Engineer: The target is a BadM/Rrf2 family transcriptional regulator from Commensalibacter: MILRQDRAIIAILIVTDIAFYSSRNNTVSAADISTRTNLPKRSIEPLLQLLSKASILESTRGPHGGYHLGKPKRLITIANIIQAISVQEKEKYTEILSPLYQQVVKPFWEETDHKILKDTSKITLQDLIKNAEEKGMKRPRPNPIYFTI

The starting binder is an antibody Fv: VH: EVQLQESGPSLVKPSQTLSLTCSVTGDSVLTGLSSWIRKFPGNKLEYMGYIWGPTDISYHPSLKSRISITRDTSKNQYYLQLNSVTTEDTATYYCARGNLKYWGQGTSVTVSS VL: DIVLTQSPATLSVTPGDSVSLSCRASQSVDYRLHWYQQKSHESPRLLIKYTSNLHSGIPSRFSGSGSGTDFTLSINSVETEDFGMYFCQQNDADPSTFGGGTKLEIK

Where do they meet?

Analyst: The heavy chain (HC) lies against target A54 to I56 and helix residues N80, Q83 and V87. The light chain (LC) covers R24, E58, H68 and R74, and both reach K71. Binder residues carry HC or LC, numbered sequentially along each chain; unlabelled residues are the target's. All structures and binding effects here are computed estimates, not measurements.

Engineer: What happens to binding with L to A at HC position 30 and A to V at LC position 93? The leucine rests on V87, and the alanine grazes R74.

Analyst: Binding probably improves, making this variant the current lead. HC A30 has no steady contact and LC V93 still only grazes R74. V87 seems dispensable, but the contacts don't explain the gain.

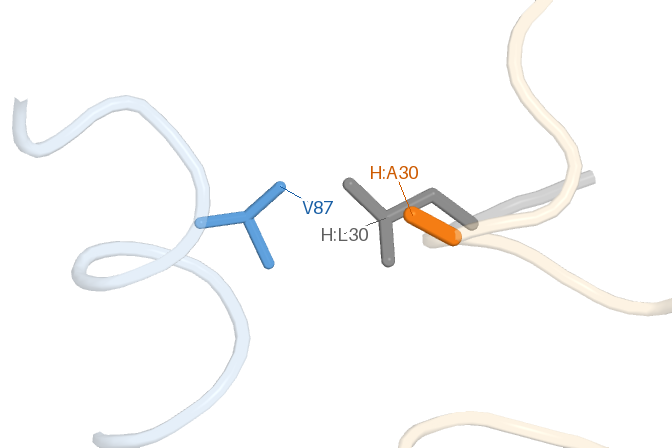
L to A at HC position 30 beside V87, with the old side chain gray, the new one orange and target residues blue. The close-ups each come from a single predicted structure, whose polar contacts are dashed; some don't hold up in repeat predictions, and the text doesn't count them.

Engineer: How would L to Y at HC position 33 and P to D at HC position 54 change engagement? The leucine touches S55 and bonds to it through the backbone; the proline meets Q83.

Analyst: They greatly weaken predicted engagement. HC Y33 lies against S55 and K71 without that hydrogen bond, HC D54 loses Q83, and the binder shifts. The bulkier ring or the new charge may be responsible.

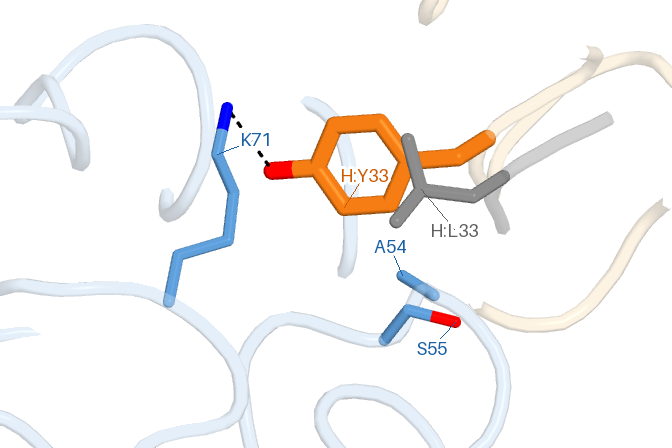
L to Y at HC position 33, with A54, S55 and K71.

Engineer: Do Y to N at LC position 50 and N to L at LC position 91 damage the interface? The tyrosine covers E58 and H68 and hydrogen-bonds to E58; the asparagine brushes G70 and P72.

Analyst: Yes, binding likely suffers badly. LC N50 makes only a hydrogen bond to H68, and LC L91 skims P72. Losing the ring's broad surface is a plausible cause, though neither swap is isolated.

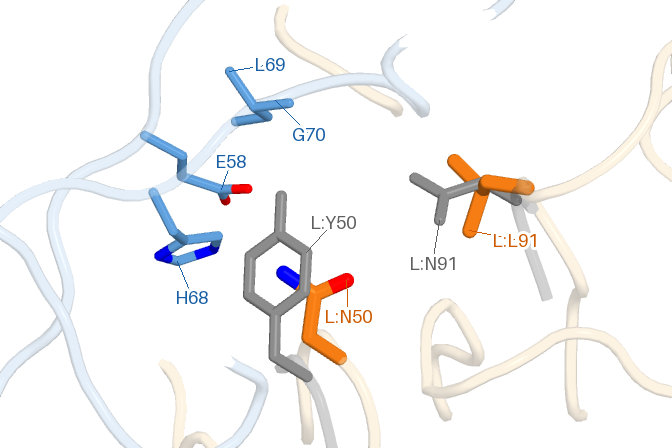
Y to N at LC position 50 and N to L at LC position 91, near E58, H68 and G70.

Engineer: What happens with L to I at HC position 33, against S55, and D to E at LC position 94, which hardly reaches L75?

Analyst: Predicted binding improves, and both swaps join the current lead. HC I33 keeps the S55 contacts and adds K71. LC E94 forms a salt bridge with K71 and leans on L75, presumably thanks to its extra length.

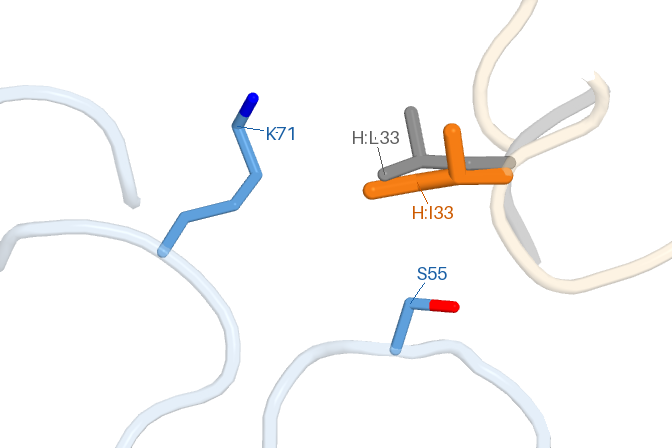
L to I at HC position 33, with S55 and K71.

Engineer: How would engagement change with T to S at HC position 31, N to R at HC position 99 and Y to N at LC position 31? The old residues meet K53, the G70 backbone, and R24 plus H68, respectively.

Analyst: It weakens sharply in the prediction. HC S31 bonds to the K53 and A54 backbone and HC R99 to that of S55, but LC N31 gives up H68 and LC Y50 loses its bond to L69. The new bonds may not repay the lost aromatic packing.

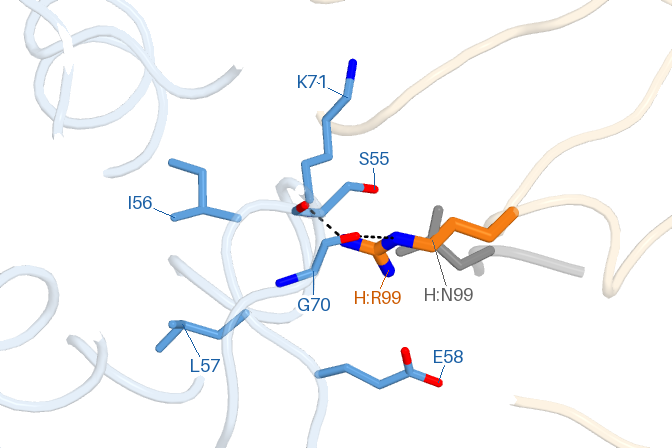
N to R at HC position 99, near S55, E58 and G70.

Engineer: Is the interface harmed by T to W at HC position 31 and D to Q at LC position 92? The threonine touches K53; the aspartate holds R74 by a salt bridge and a backbone hydrogen bond.

Analyst: Yes, binding likely suffers greatly. No reliable placement emerges, so there are no contacts to interpret. Tryptophan may be too large here, but that is a guess.

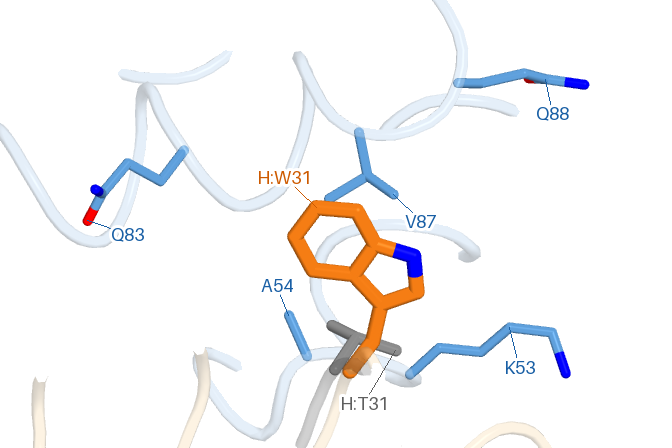
T to W at HC position 31, overlaid on the current lead's pose near K53, A54 and V87.

Engineer: What happens with D to T at HC position 56 and Y to F at LC position 31? The aspartate hydrogen-bonds to N80, and the tyrosine lies against R24 and H68.

Analyst: Binding is predicted to improve, so this becomes the current lead. Both positions keep those contacts, and HC T55 gains L117 and S121, although hydrogen bonds to S55, E58 and G70 disappear elsewhere. Less polar side chains may let the surfaces settle together.

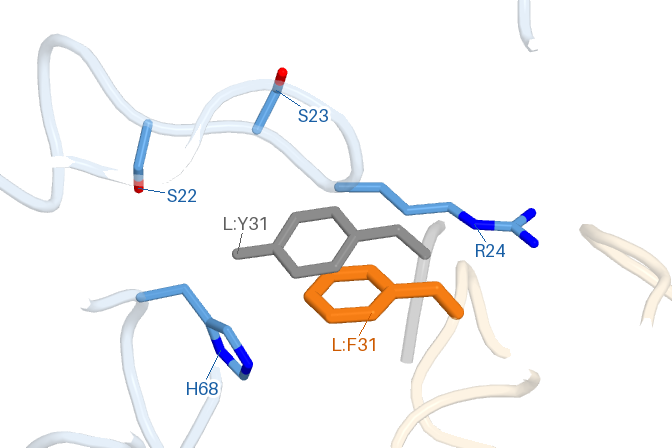
Y to F at LC position 31, with R24 and H68.

Engineer: How would D to E at HC position 27 and G to N at HC position 32 affect engagement? Both old residues brush K53, and the glycine also skims A54 and S55.

Analyst: They leave modelled engagement about unchanged, and the current lead stays. HC E27 has no stable partner, while HC N32 bonds to S55 and the K53 backbone. HC Y50 and LC E94 lose their bonds to K71, perhaps cancelling that gain.

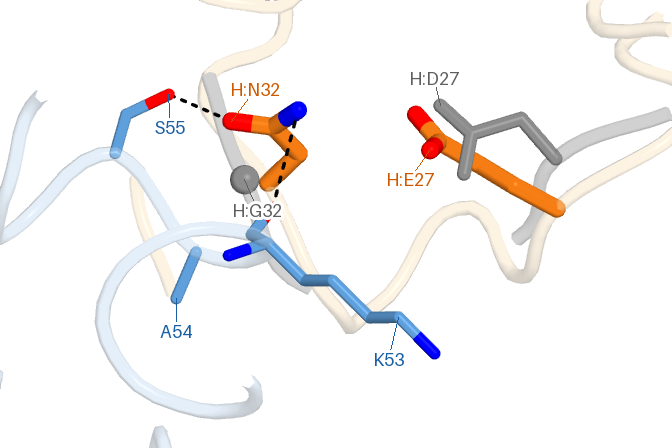
G to N at HC position 32 and D to E at HC position 27, with K53, A54 and S55.

Engineer: Is there damage from P to S at HC position 54, against Q83, and D to E at LC position 92, paired with R74?

Analyst: No, binding likely holds, though neither swap is kept. HC S54 hydrogen-bonds to Q83, and LC E92 retains both links to R74. Each seems a fair substitute.

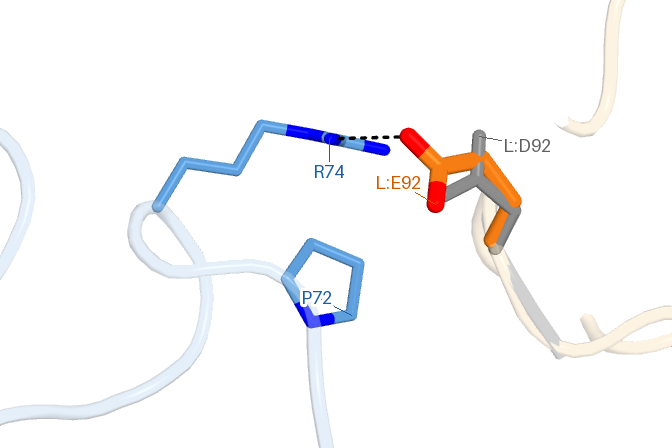
D to E at LC position 92, with P72 and R74.

Engineer: What happens with I to L at HC position 33, F to Y at LC position 31 and V to A at LC position 93? The isoleucine contacts S55 and K71, the phenylalanine R24 and H68, and the valine grazes R74.

Analyst: Predicted binding deteriorates. HC L33 regains the backbone bond to S55, but LC Y31 loses H68, and HC T55 leaves L117 and S121. That packing may outweigh the bond.

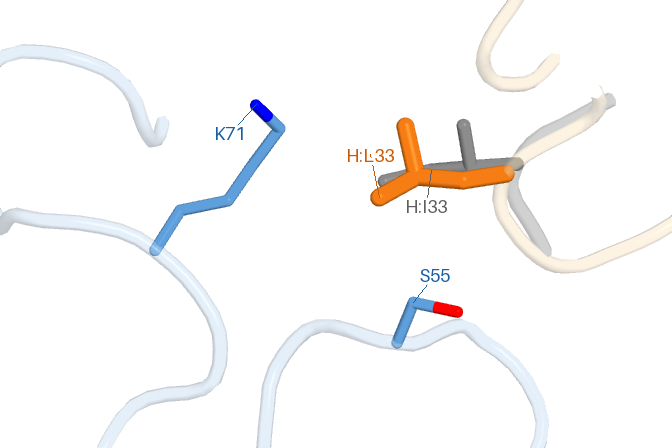
I to L at HC position 33, with S55 and K71.

Engineer: How would engagement respond to N to R at HC position 99, R to F at LC position 32 and N to Q at LC position 53? HC N99 brushes S55 and G70, and LC N53 brushes T60 and H68. LC R32 rests on K71 and P72 and bonds to the backbone from L69 to K71.

Analyst: It strengthens in the prediction, and the current lead takes all three. HC R99 bonds to the S55 backbone and forms a salt bridge with E58, which HC K101 now also reaches. LC F32 keeps the packing without the bonds, and LC Q53 hydrogen-bonds to H68. Pairing with E58 and removing positive charge beside K71 could both help.

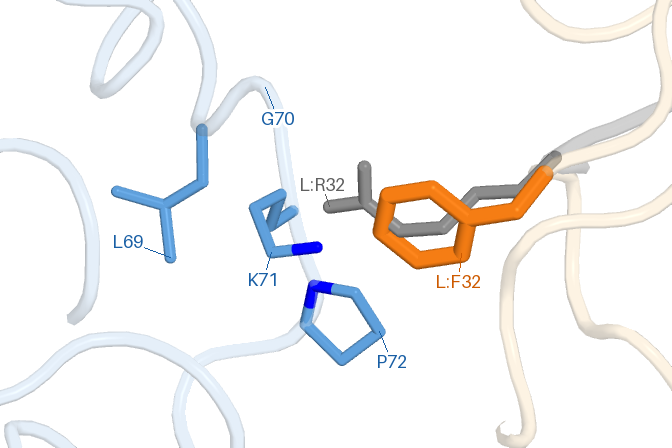
R to F at LC position 32, with L69 through P72.

Engineer: Do Y to K at LC position 50 and D to E at LC position 92 hurt the interface? The tyrosine covers E58, H68 and G70, and the aspartate pairs with R74.

Analyst: Yes, binding likely suffers severely, and the binder cannot be placed with confidence. Since LC E92 is tolerated in an earlier variant, suspicion falls on trading the flat ring for a flexible, charged lysine.

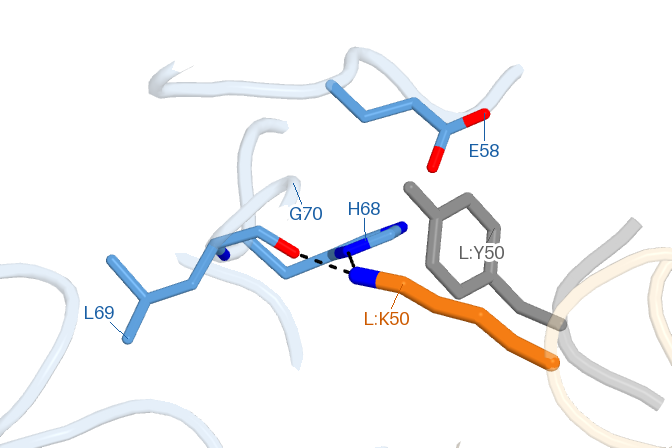
Y to K at LC position 50, near E58, H68 and G70.

Engineer: What happens when the LC carries Q to N at position 53, V to A at position 93 and E to D at position 94? The glutamine bonds to H68, the valine grazes R74, and the glutamate meets K71 and L75.

Analyst: Binding is expected to deteriorate. LC N53 loses the H68 bond, LC A93 remains peripheral, and LC D94 keeps the K71 salt bridge but loses L75. Shorter side chains apparently lack the reach.

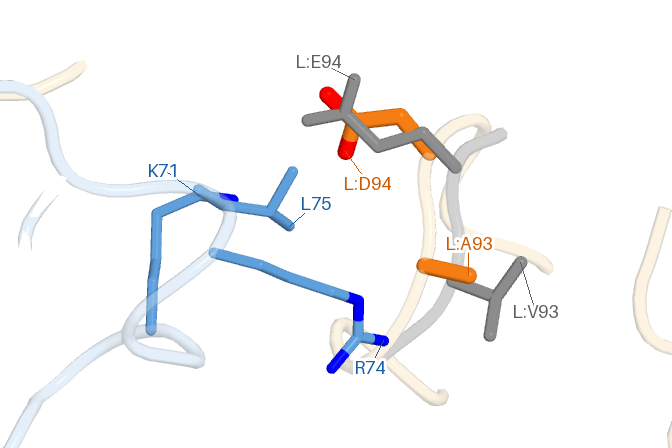
E to D at LC position 94 and V to A at LC position 93, with K71, R74 and L75.

Engineer: How would R to N at HC position 99 and Y to F at LC position 50 change engagement? The arginine meets S55, E58 and G70; the tyrosine covers E58, H68 and G70, bonding to the G70 backbone.

Analyst: Predicted engagement is about unchanged, so the current lead stands. HC N99 makes only glancing contacts, while LC F50 keeps the packing without the bond. The ring seems to matter more than its hydroxyl, and the arginine looks optional.

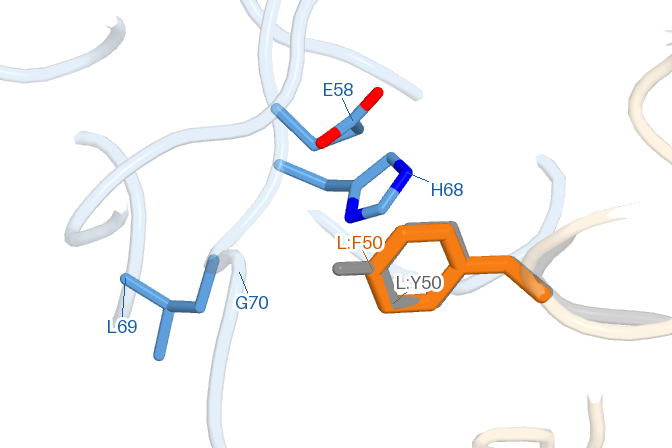
Y to F at LC position 50, near E58, H68 and G70.

Engineer: Is the interface damaged by S to T at LC position 56, which skims R61, and D to S at LC position 92, the partner of R74?

Analyst: No, binding likely holds, and neither swap is adopted. LC T56 has no lasting contact. LC S92 loses the salt bridge but keeps the backbone bond, suggesting that charge is not essential there.

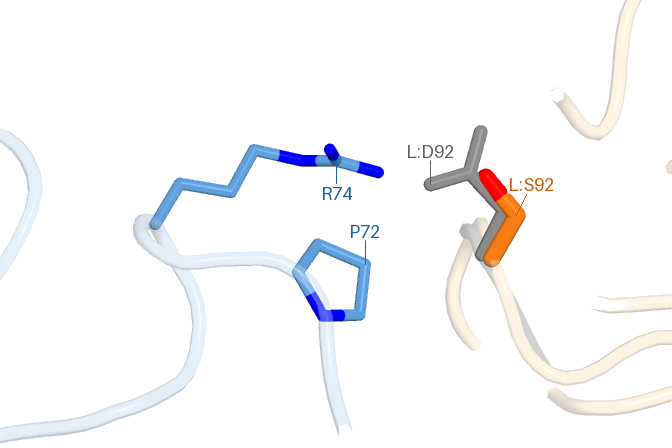
D to S at LC position 92, with P72 and R74.

Engineer: Which design comes out best overall?

Analyst: The current lead, predicted to bind far better than the start. It carries forward HC A30, I33, T56 and R99, and LC F31, F32, Q53, V93 and E94: VH: EVQLQESGPSLVKPSQTLSLTCSVTGDSVATGISSWIRKFPGNKLEYMGYIWGPTTISYHPSLKSRISITRDTSKNQYYLQLNSVTTEDTATYYCARGRLKYWGQGTSVTVSS VL: DIVLTQSPATLSVTPGDSVSLSCRASQSVDFFLHWYQQKSHESPRLLIKYTSQLHSGIPSRFSGSGSGTDFTLSINSVETEDFGMYFCQQNDVEPSTFGGGTKLEIK

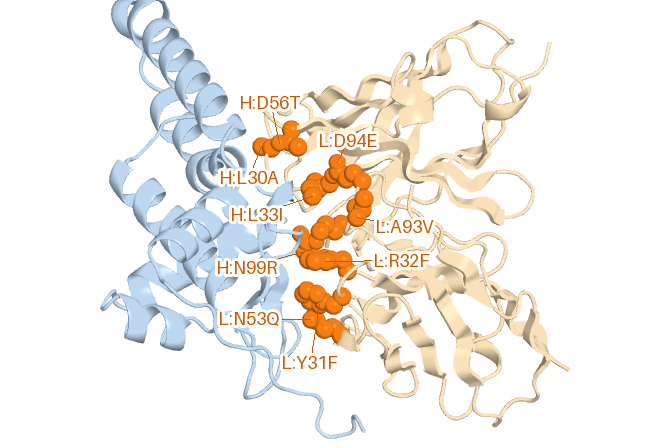
The final complex, with the target pale blue, the binder pale orange and side chains that differ from the start as orange spheres.

Engineer: What does this target want from a binder?

Analyst: The swaps come in groups, so individual roles are inferred. The predictions favor aromatic rings at LC positions 31, 32 and 50, covering R24, E58, H68 and G70 to P72. They favor reach, with LC Q53 meeting H68 and LC E94 spanning K71 and L75. HC I33 suits S55 and K71, and HC T56 suits N80, alongside the unvaried HC W52. Charge looks negotiable at HC position 99 and LC position 92. The predictions argue against removing the rings at LC positions 31 and 50, and more tentatively against large aromatics at HC positions 31 and 33 or an acid at HC position 54.